Researcher: How does a binder cover exposed hydrophobic side chains while also satisfying the charges and backbone groups around them? That is the problem at this site on the molybdopterin synthase sulfur carrier subunit from Alphaproteobacteria.

The target sequence is: MNLKYFAWIAEIIDKREESLEIPSGIETIGQLIDYLSSIDEAYKKAFEKRKSIKFAVNRVLVNENELISKADEVAFFPPMTGG

The starting nanobody is: QVQLVESGGGSVQAGGSLRLSCAASGNTSTIYEYGWFRQAPGKEREGVAALIKEDGSTYYADSVKGRFTVSLDNAKNTVYLQMNSLKPEDTALYYCAADAERDDDDDDDFYGIDYWGQGTQVTVSA

The two are predicted to dock like this:
């Protein structure tokens, strides 16, 4: 799975892009965030307020419930609050 | 502080095209991301397109992918939304938005601040 991080998210994680082997059973964006947060404190810190982070799968804007696969590109970028 | 001013909205028949513009001014070097959002009457505001300023990457809602194109003229600090093959369901109030650094550079606030335009109406008739 190819992961991209932007802006302050990339700064906290100290990576802009990476390829990771994702365990079987990780099927949604929300589950992916839970997994990443469990393996490194940098991810946990970056995703602390994950309801405020925007997601994309293969360049399509999605929410936490979006299904993902091992071949997907997943991107995380800064929140835009609705005013 | 950042200001956003949208223009280019209007009425068009289905299958037509429109180009929205969003001129950014003020502390535009602090902007990480531009976005286009829309809200139809009685519906929640939804993200339409995003442009990441750092590398120029673009992202789209599935319903508009292949029909809409977001772009940035960095010299003019103006973001565009080219809308082709418009459908009646594209009728909405369209907003430009930007996510930017806070002016005070507070280390405890690693979230940006967002700015919104007032919106421009797009109406697509059958």
């Amino acid at each position: 799975m190819n992961l991209k991080y932007f802006a302050w998210i990339a700064e906290i994680i100290d990576k802009r892009e990476e390829s990771l082997e994702i365990p079987s059973g990780i099927e949604t964006i929300g589950q992916l965030i839970d997994y990443l947060s469990s393996i490194d404190e940098a991810y946990k810190k970056a995703f602390e307020k994950r309801k405020s982070i925007k997601f994309a799968v293969n360049r399509v804007l999605v929410n936490e419930n979006e299904l993902i696969s091992k071949a997907d590109e997943v991107a995380f970028f800064p929140p835009m609050t609705g005013g | 502080q950042v200001q956003l001013v949208e223009s280019g909205g209007g009425s068009v028949q289905a299958g037509g095209s429109l180009r929205l513009s969003c001129a950014a001014s003020g502390n535009t070097s602090t902007i990480y991301e531009y976005g286009w959002f829309r809200q139809a009457p009685g519906k929640e505001r939804e993200g339409v397109a995003a442009l990441i300023k750092e590398d120029g990457s673009t992202y789209y809602a599935d319903s508009v992918k292949g029909r809409f194109t977001v772009s940035l003229d960095n010299a003019k600090n103006t973001v565009y939304l080219q809308m082709n093959s418009l459908k009646p369901e594209d009728t909405a109030l369209y907003y430009c938005a930007a996510d930017a650094e806070r002016d005070d550079d507070d280390d405890d606030d690693f979230y940006g601040i967002d700015y919104w335009g007032q919106g421009t109406q797009v109406t697509v008739s059958a």

Modeller: All structures and binding effects here are model predictions, and experiments might show otherwise. Numbering is sequential along each chain, with no antibody scheme. The target offers Phe6 and Phe77 on its strands, charged Lys4, Arg16 and Arg59, and a tail running from Pro78 to Gly83.

Researcher: Compare each candidate with the working design, the best nanobody so far. Is Thr58Pro, in CDR2, predicted to strengthen or weaken binding?

Modeller: Neither; predicted binding stays about the same. Threonine and proline both only graze target Arg59. The starting design stays.

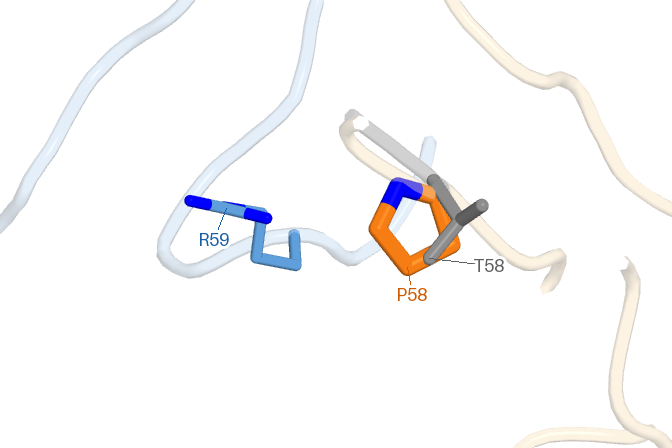
Thr58Pro beside target Arg59, with the old side chain gray, the new one orange and target residues blue. Each close-up shows one of several predicted models, with close polar atoms joined by dashes; a bond that most other predictions lack is treated as absent in the text.

Researcher: Is binding better after Ser57Phe in CDR2 and Phe110Glu in CDR3?

Modeller: It is predicted to be about unchanged, so neither is kept. Phe57 lies against target Lys4, Phe6, Arg59 and Ala75, where serine made little contact, but Glu110 gives up target Ile12. The pose shifts, and binder Tyr59 and Trp116 lose some packing. Gains and losses may cancel.

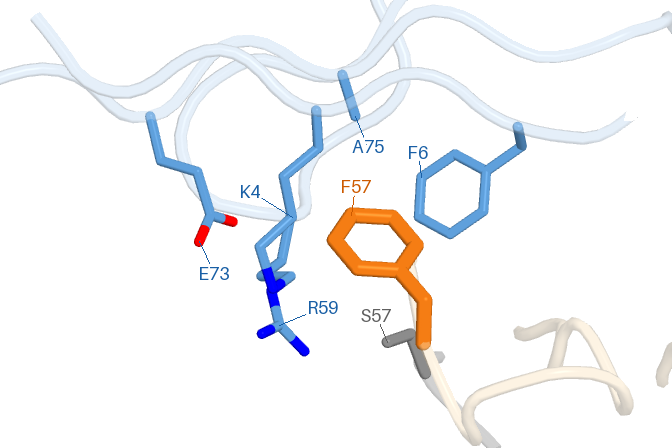
Ser57Phe with target Lys4, Phe6, Arg59, Glu73 and Ala75.

Researcher: Is Glu54Ser in CDR2, with Phe110Thr, enhancing, neutral or detrimental?

Modeller: Detrimental to predicted affinity. Binder Glu54 has a salt bridge to target Arg16, and Phe110 covers target Ile12. The candidate has no reliable pose, so I can only infer that small polar side chains replace these poorly.

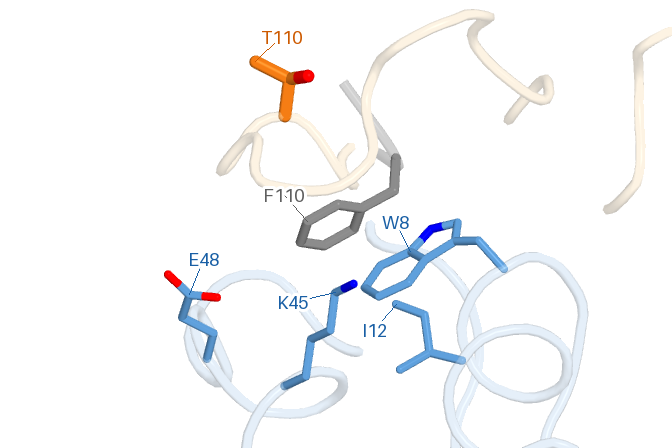
Phe110Thr, laid onto the earlier pose, near target Trp8 and Ile12.

Researcher: Should Ile52Met, in CDR2, be avoided?

Modeller: No, it boosts predicted binding and enters the working design. Both side chains touch target Phe6 and Phe77, but binder Asp55 now also reaches Phe6. Flexible, unbranched methionine may fit these rings better and let the loop settle.

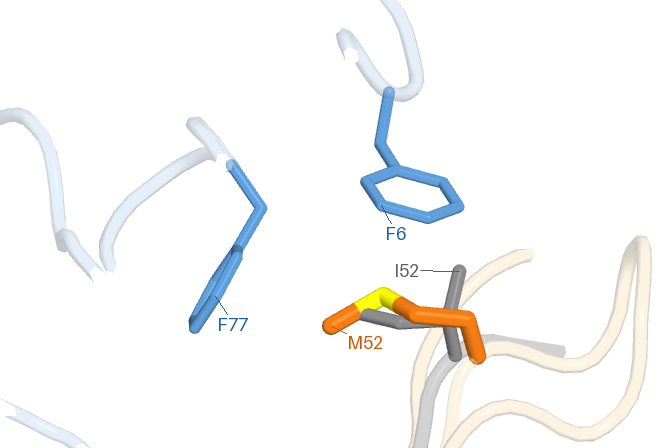
Ile52Met with target Phe6 and Phe77.

Researcher: What happens to binding with Thr58Pro plus Asp99Lys in CDR3?

Modeller: Predicted binding increases greatly, and both carry forward. Asp99 touches target Met80; lysine keeps that, adds target Pro78 and hydrogen-bonds to the backbone of Pro79. Binder Asp114 also gains contact with Met80. Since Thr58Pro alone was neutral earlier, lysine is the likelier cause, perhaps because it can donate a hydrogen bond to a carbonyl, which aspartate cannot.

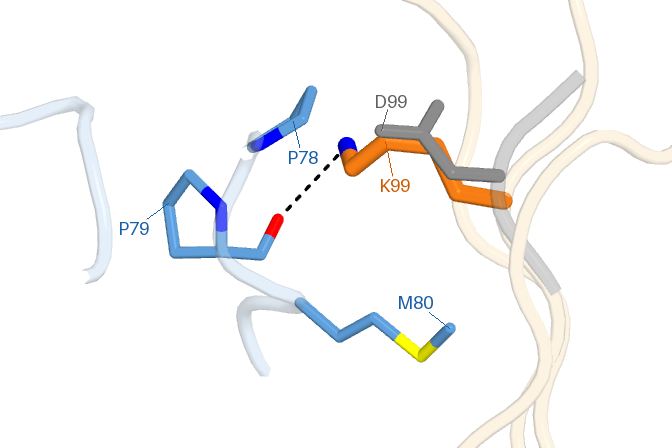
Asp99Lys with target Pro78, Pro79 and Met80.

Researcher: Does Asp114Ile, in CDR3, strengthen or weaken binding?

Modeller: It is predicted to weaken it greatly. Aspartate touches target Met80 and hydrogen-bonds to both the backbone and side chain of Thr81. Isoleucine yields no dependable pose. Its side chain cannot form those bonds, and losing them without compensation may be the cost.

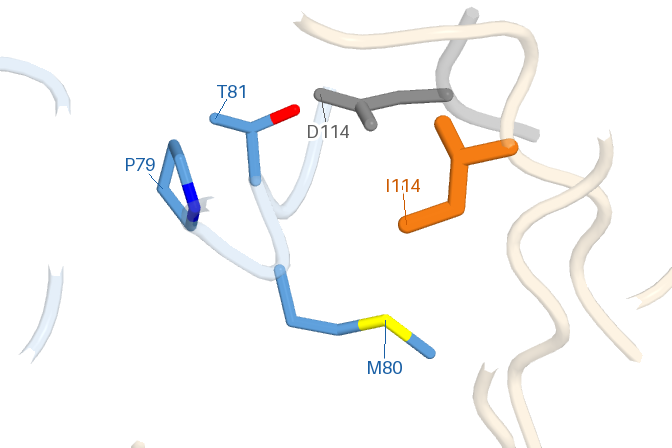
Asp114Ile with target Pro79, Met80 and Thr81.

Researcher: Is binding better after Tyr32Leu in CDR1 with Met52Ile?

Modeller: No, it is predicted to be far worse. Leu32 only brushes target Ala7, where tyrosine rests against it. Ile52 keeps target Phe6 but loses Phe77, and binder Asp55 comes off Phe6. Either mutation could contribute.

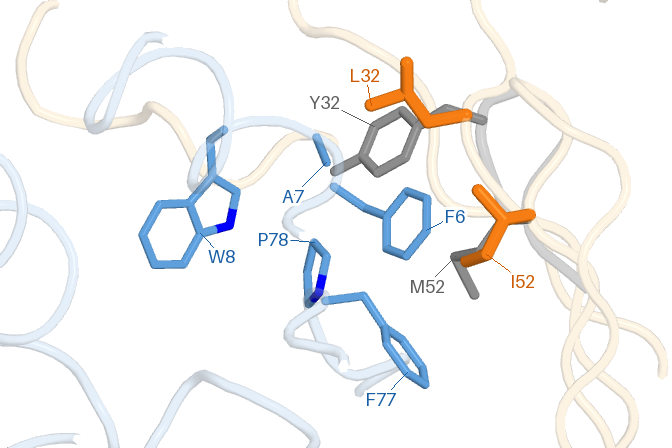
Met52Ile and Tyr32Leu with target Phe6, Ala7, Trp8, Phe77 and Pro78.

Researcher: How would you classify Tyr32Ile with Glu33Gln, both in CDR1?

Modeller: Strongly enhancing, by prediction; both join the working design. Gln33 retains glutamate's contact with target Met80 and adds a hydrogen bond to the backbone of Pro78. Ile32 largely leaves target Ala7, and binder Lys99 loses Met80. An amide donor plausibly suits this backbone better than a carboxylate, though neither mutation is tested alone.

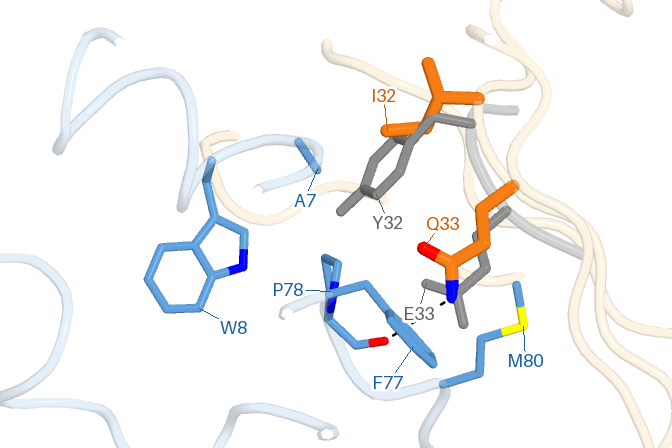
Glu33Gln and Tyr32Ile with target Ala7, Pro78 and Met80.

Researcher: Should Tyr34Met in CDR1 with Asp55Glu in CDR2 be avoided?

Modeller: Yes, predicted binding drops sharply. The local contacts don't explain it: position 34 still skims target Met80, and Glu55 keeps the salt bridge to target Lys4 and contact with Phe6. Elsewhere, binder Arg45, Ala50 and Ser57 lose their respective contacts with target Gly82, Phe77 and Lys4, suggesting a wider disturbance.

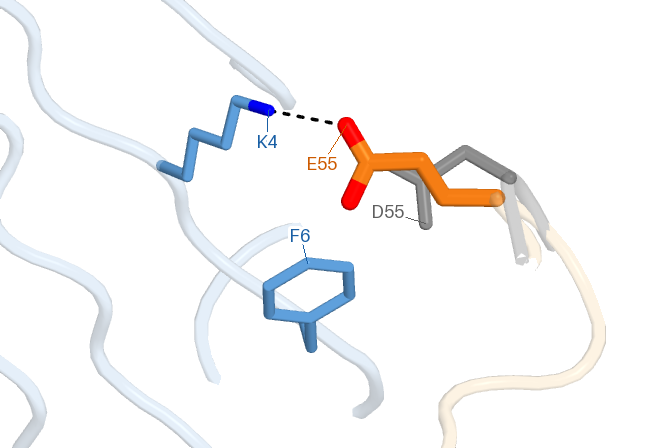
Asp55Glu with target Lys4 and Phe6.

Researcher: Suppose Asp55Glu comes with Asp114Thr. What happens?

Modeller: Computed binding decreases greatly. Glu55 keeps aspartate's partners, while Thr114 bonds to the target backbone at Met80 instead of Thr81. Binder Lys99 regains Met80, but the same Arg45, Ala50 and Ser57 contacts vanish. That repetition casts suspicion on the longer acid at 55, without isolating it.

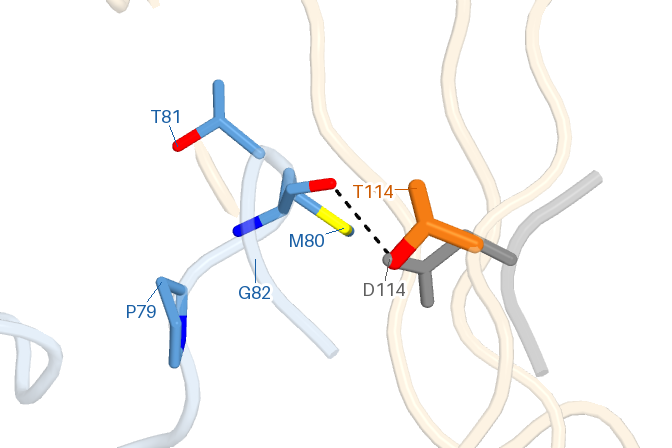
Asp114Thr with target Pro79, Met80, Thr81 and Gly82.

Researcher: Do Glu54Asp and Asp55Gly together strengthen or weaken binding?

Modeller: They are predicted to weaken it severely, leaving the pose uncertain. The original acids pair with target Arg16 and Lys4. Shortening one and removing the other may compromise both salt bridges.

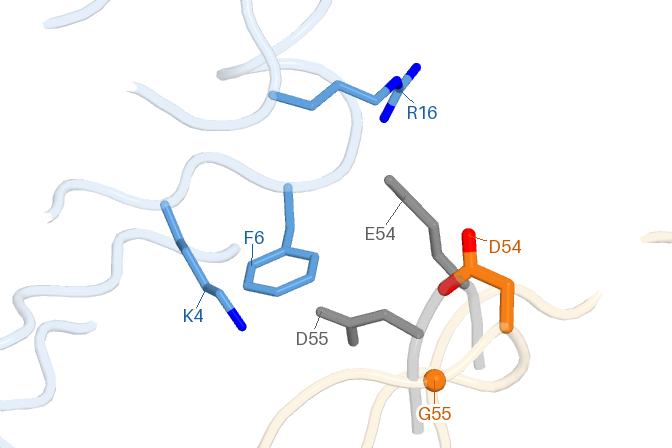
Asp55Gly and Glu54Asp, laid onto the earlier pose, with target Lys4, Phe6 and Arg16.

Researcher: Is binding better after Met52Ile alone?

Modeller: No, modelled binding is worse. Isoleucine still touches target Phe6 and Phe77, but binder Asp55 loses Phe6 and Ser57 loses its hydrogen bond to target Lys4. This supports the idea that methionine helps position its neighbours.

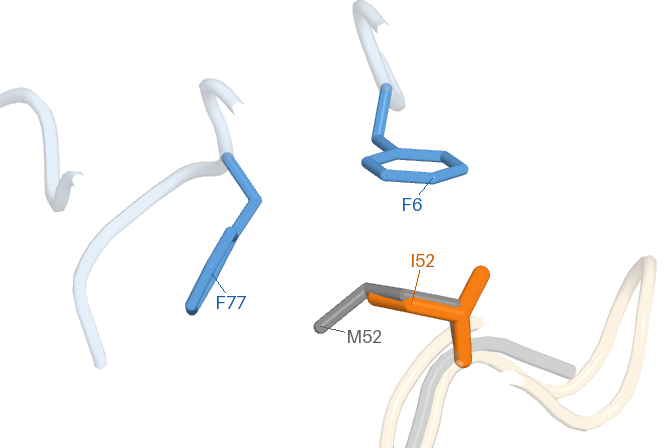
Met52Ile with target Phe6 and Phe77.

Researcher: Is Gly35Val in CDR1 with Glu54Met enhancing, neutral or detrimental?

Modeller: Highly detrimental to predicted affinity, with no trustworthy pose. Gly35 scarcely meets target Met80, while Glu54 pairs with target Arg16. Methionine cannot make that salt bridge, and branched valine might fit poorly, but their effects are inseparable here.

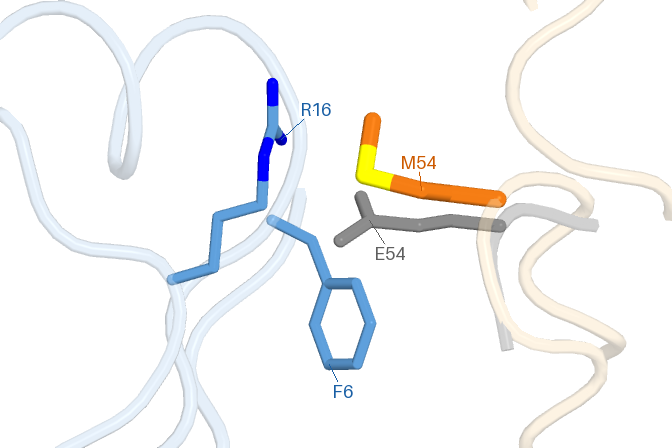
Glu54Met with target Phe6 and Arg16.

Researcher: Should Asp55Ala with Ser57His be avoided?

Modeller: Yes, expected binding drops. Ala55 keeps target Phe6 but loses the Lys4 salt bridge. His57 trades serine's hydrogen bond to Lys4 for bonding and packing with target Arg59, and binder Tyr59 loses target Phe77. Engaging Arg59 apparently does not repay those losses.

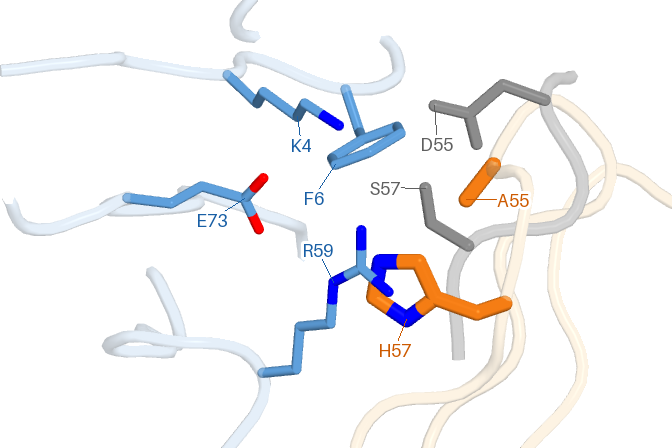
Ser57His and Asp55Ala with target Lys4, Phe6, Arg59 and Glu73.

Researcher: What happens with Asp55Leu plus Tyr111Arg in CDR3?

Modeller: Predicted binding falls steeply, and the candidate cannot be placed reliably. Leucine lacks the charge that pairs with target Lys4. Tyr111 lies against target Trp8 and Lys49, hydrogen-bonding to the latter, so arginine might bring like charges together.

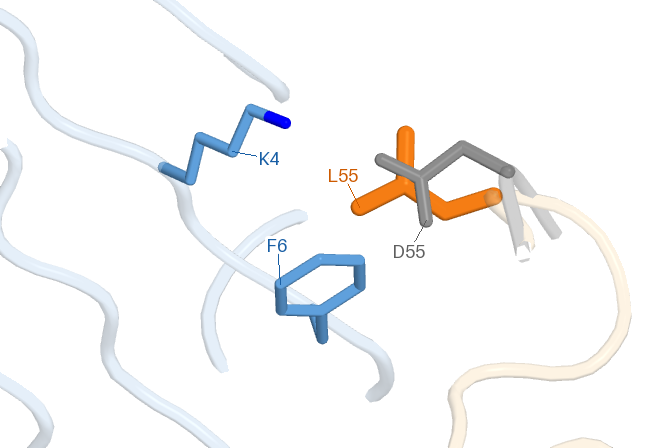
Asp55Leu, laid onto the earlier pose, with target Lys4 and Phe6.

Researcher: Do Pro58Gln and Tyr59Glu, in CDR2, strengthen or weaken binding?

Modeller: They greatly weaken predicted binding, and no clear pose emerges. Pro58 makes little contact, but binder Tyr59 spans target Phe6, Ala56, Arg59, Ala75 and Phe77. Replacing a ring with a charge on this largely hydrophobic patch is the likelier problem.

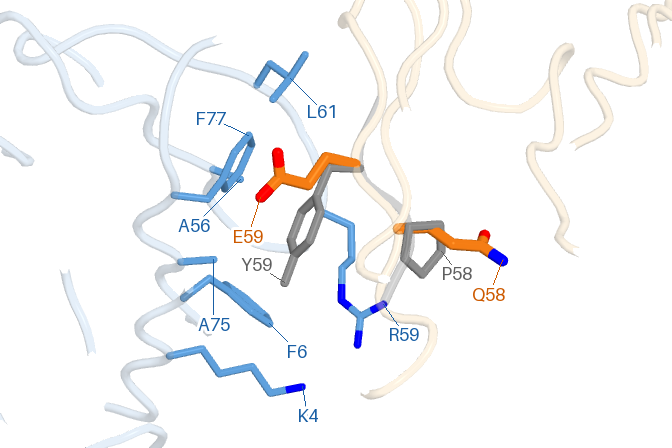
Tyr59Glu and Pro58Gln, laid onto the earlier pose, with target Phe6, Ala56, Arg59, Ala75 and Phe77.

Researcher: Is binding better after Gly35Trp with Asp114Pro?

Modeller: Predicted binding is about the same, so the working design stands. Unlike glycine, Trp35 lies against target Lys54, Leu61, Phe77 and Met80, while Pro114 loses the Thr81 hydrogen bond and most contact with the target's tail. Binder Lys99 regains Met80, but Gln33, Arg45 and Ala50 lose contacts. Tryptophan's packing may offset the losses.

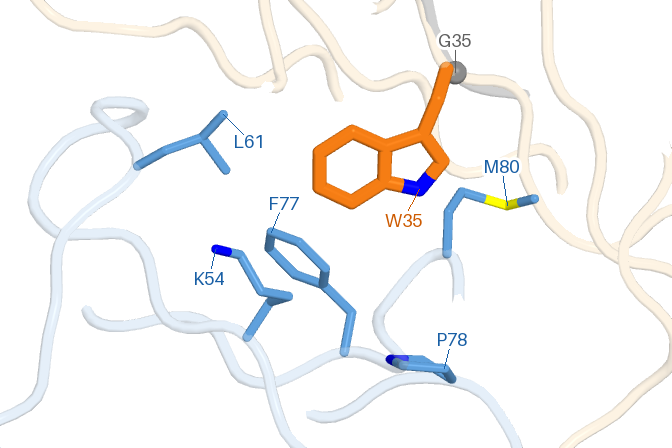
Gly35Trp with target Lys54, Leu61, Phe77, Pro78 and Met80.

Researcher: How would you classify Ser57Tyr with Lys99Leu?

Modeller: Strongly detrimental to computed affinity. Tyr57 spreads across target Lys4, Phe6, Arg59, Glu73 and Ala75, hydrogen-bonding to Glu73 instead of Lys4. Leu99 touches target Pro78 and Met80 but loses the Pro79 backbone bond. Binder Pro58 and Tyr111 gain contacts, while Arg45, Ala50 and Asp55 lose some. The added packing seemingly cannot replace the original polar interactions.

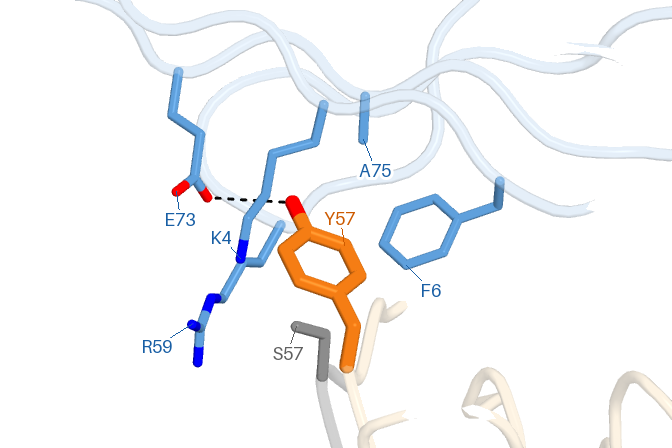
Ser57Tyr with target Lys4, Phe6, Arg59, Glu73 and Ala75.

Researcher: Which design is best overall?

Modeller: The one carrying Tyr32Ile, Glu33Gln, Ile52Met, Thr58Pro and Asp99Lys. It is predicted to bind far better than the start, with a confidently modelled interface.

Its sequence is: QVQLVESGGGSVQAGGSLRLSCAASGNTSTIIQYGWFRQAPGKEREGVAALMKEDGSPYYADSVKGRFTVSLDNAKNTVYLQMNSLKPEDTALYYCAAKAERDDDDDDDFYGIDYWGQGTQVTVSA

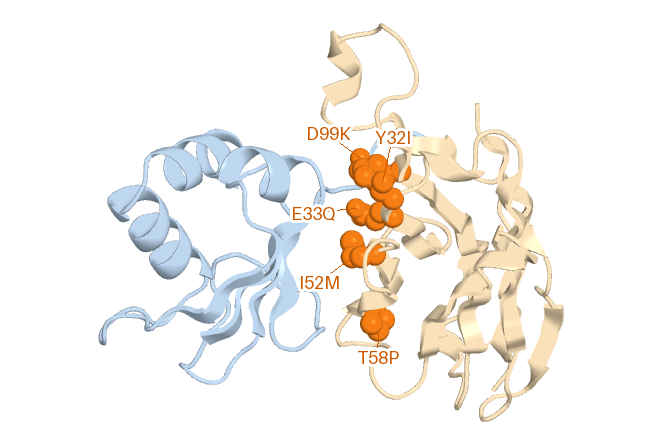
The final complex, with the target pale blue, the binder pale orange and side chains that differ from the start as orange spheres.

Researcher: What does this target want from a binder?

Modeller: The predictions favor hydrogen-bond donors along the backbone of its tail, supplied by binder Gln33 and Lys99, with Arg45, Asp114 and Trp116 bonding farther along. Over target Phe6 and Phe77, they favor flexible Met52 and aromatic Tyr59. Binder Glu54 and Asp55 provide acids for target Arg16 and Lys4, helped by small, polar Ser57. Binder Phe110 and Tyr111 set rings against the helices around target Trp8, while binder Tyr60 pairs backbone to backbone with target Arg59 and Leu61.

They disfavor isoleucine at binder positions 52 and 114. Candidates that alter the acids at 54 and 55, put a charge at 59 or 111, or put leucine at 99 also fare poorly, though that evidence comes from paired mutations. Extra contact is not enough by itself: the candidates with bulky rings at 35 or 57 bring no predicted gain.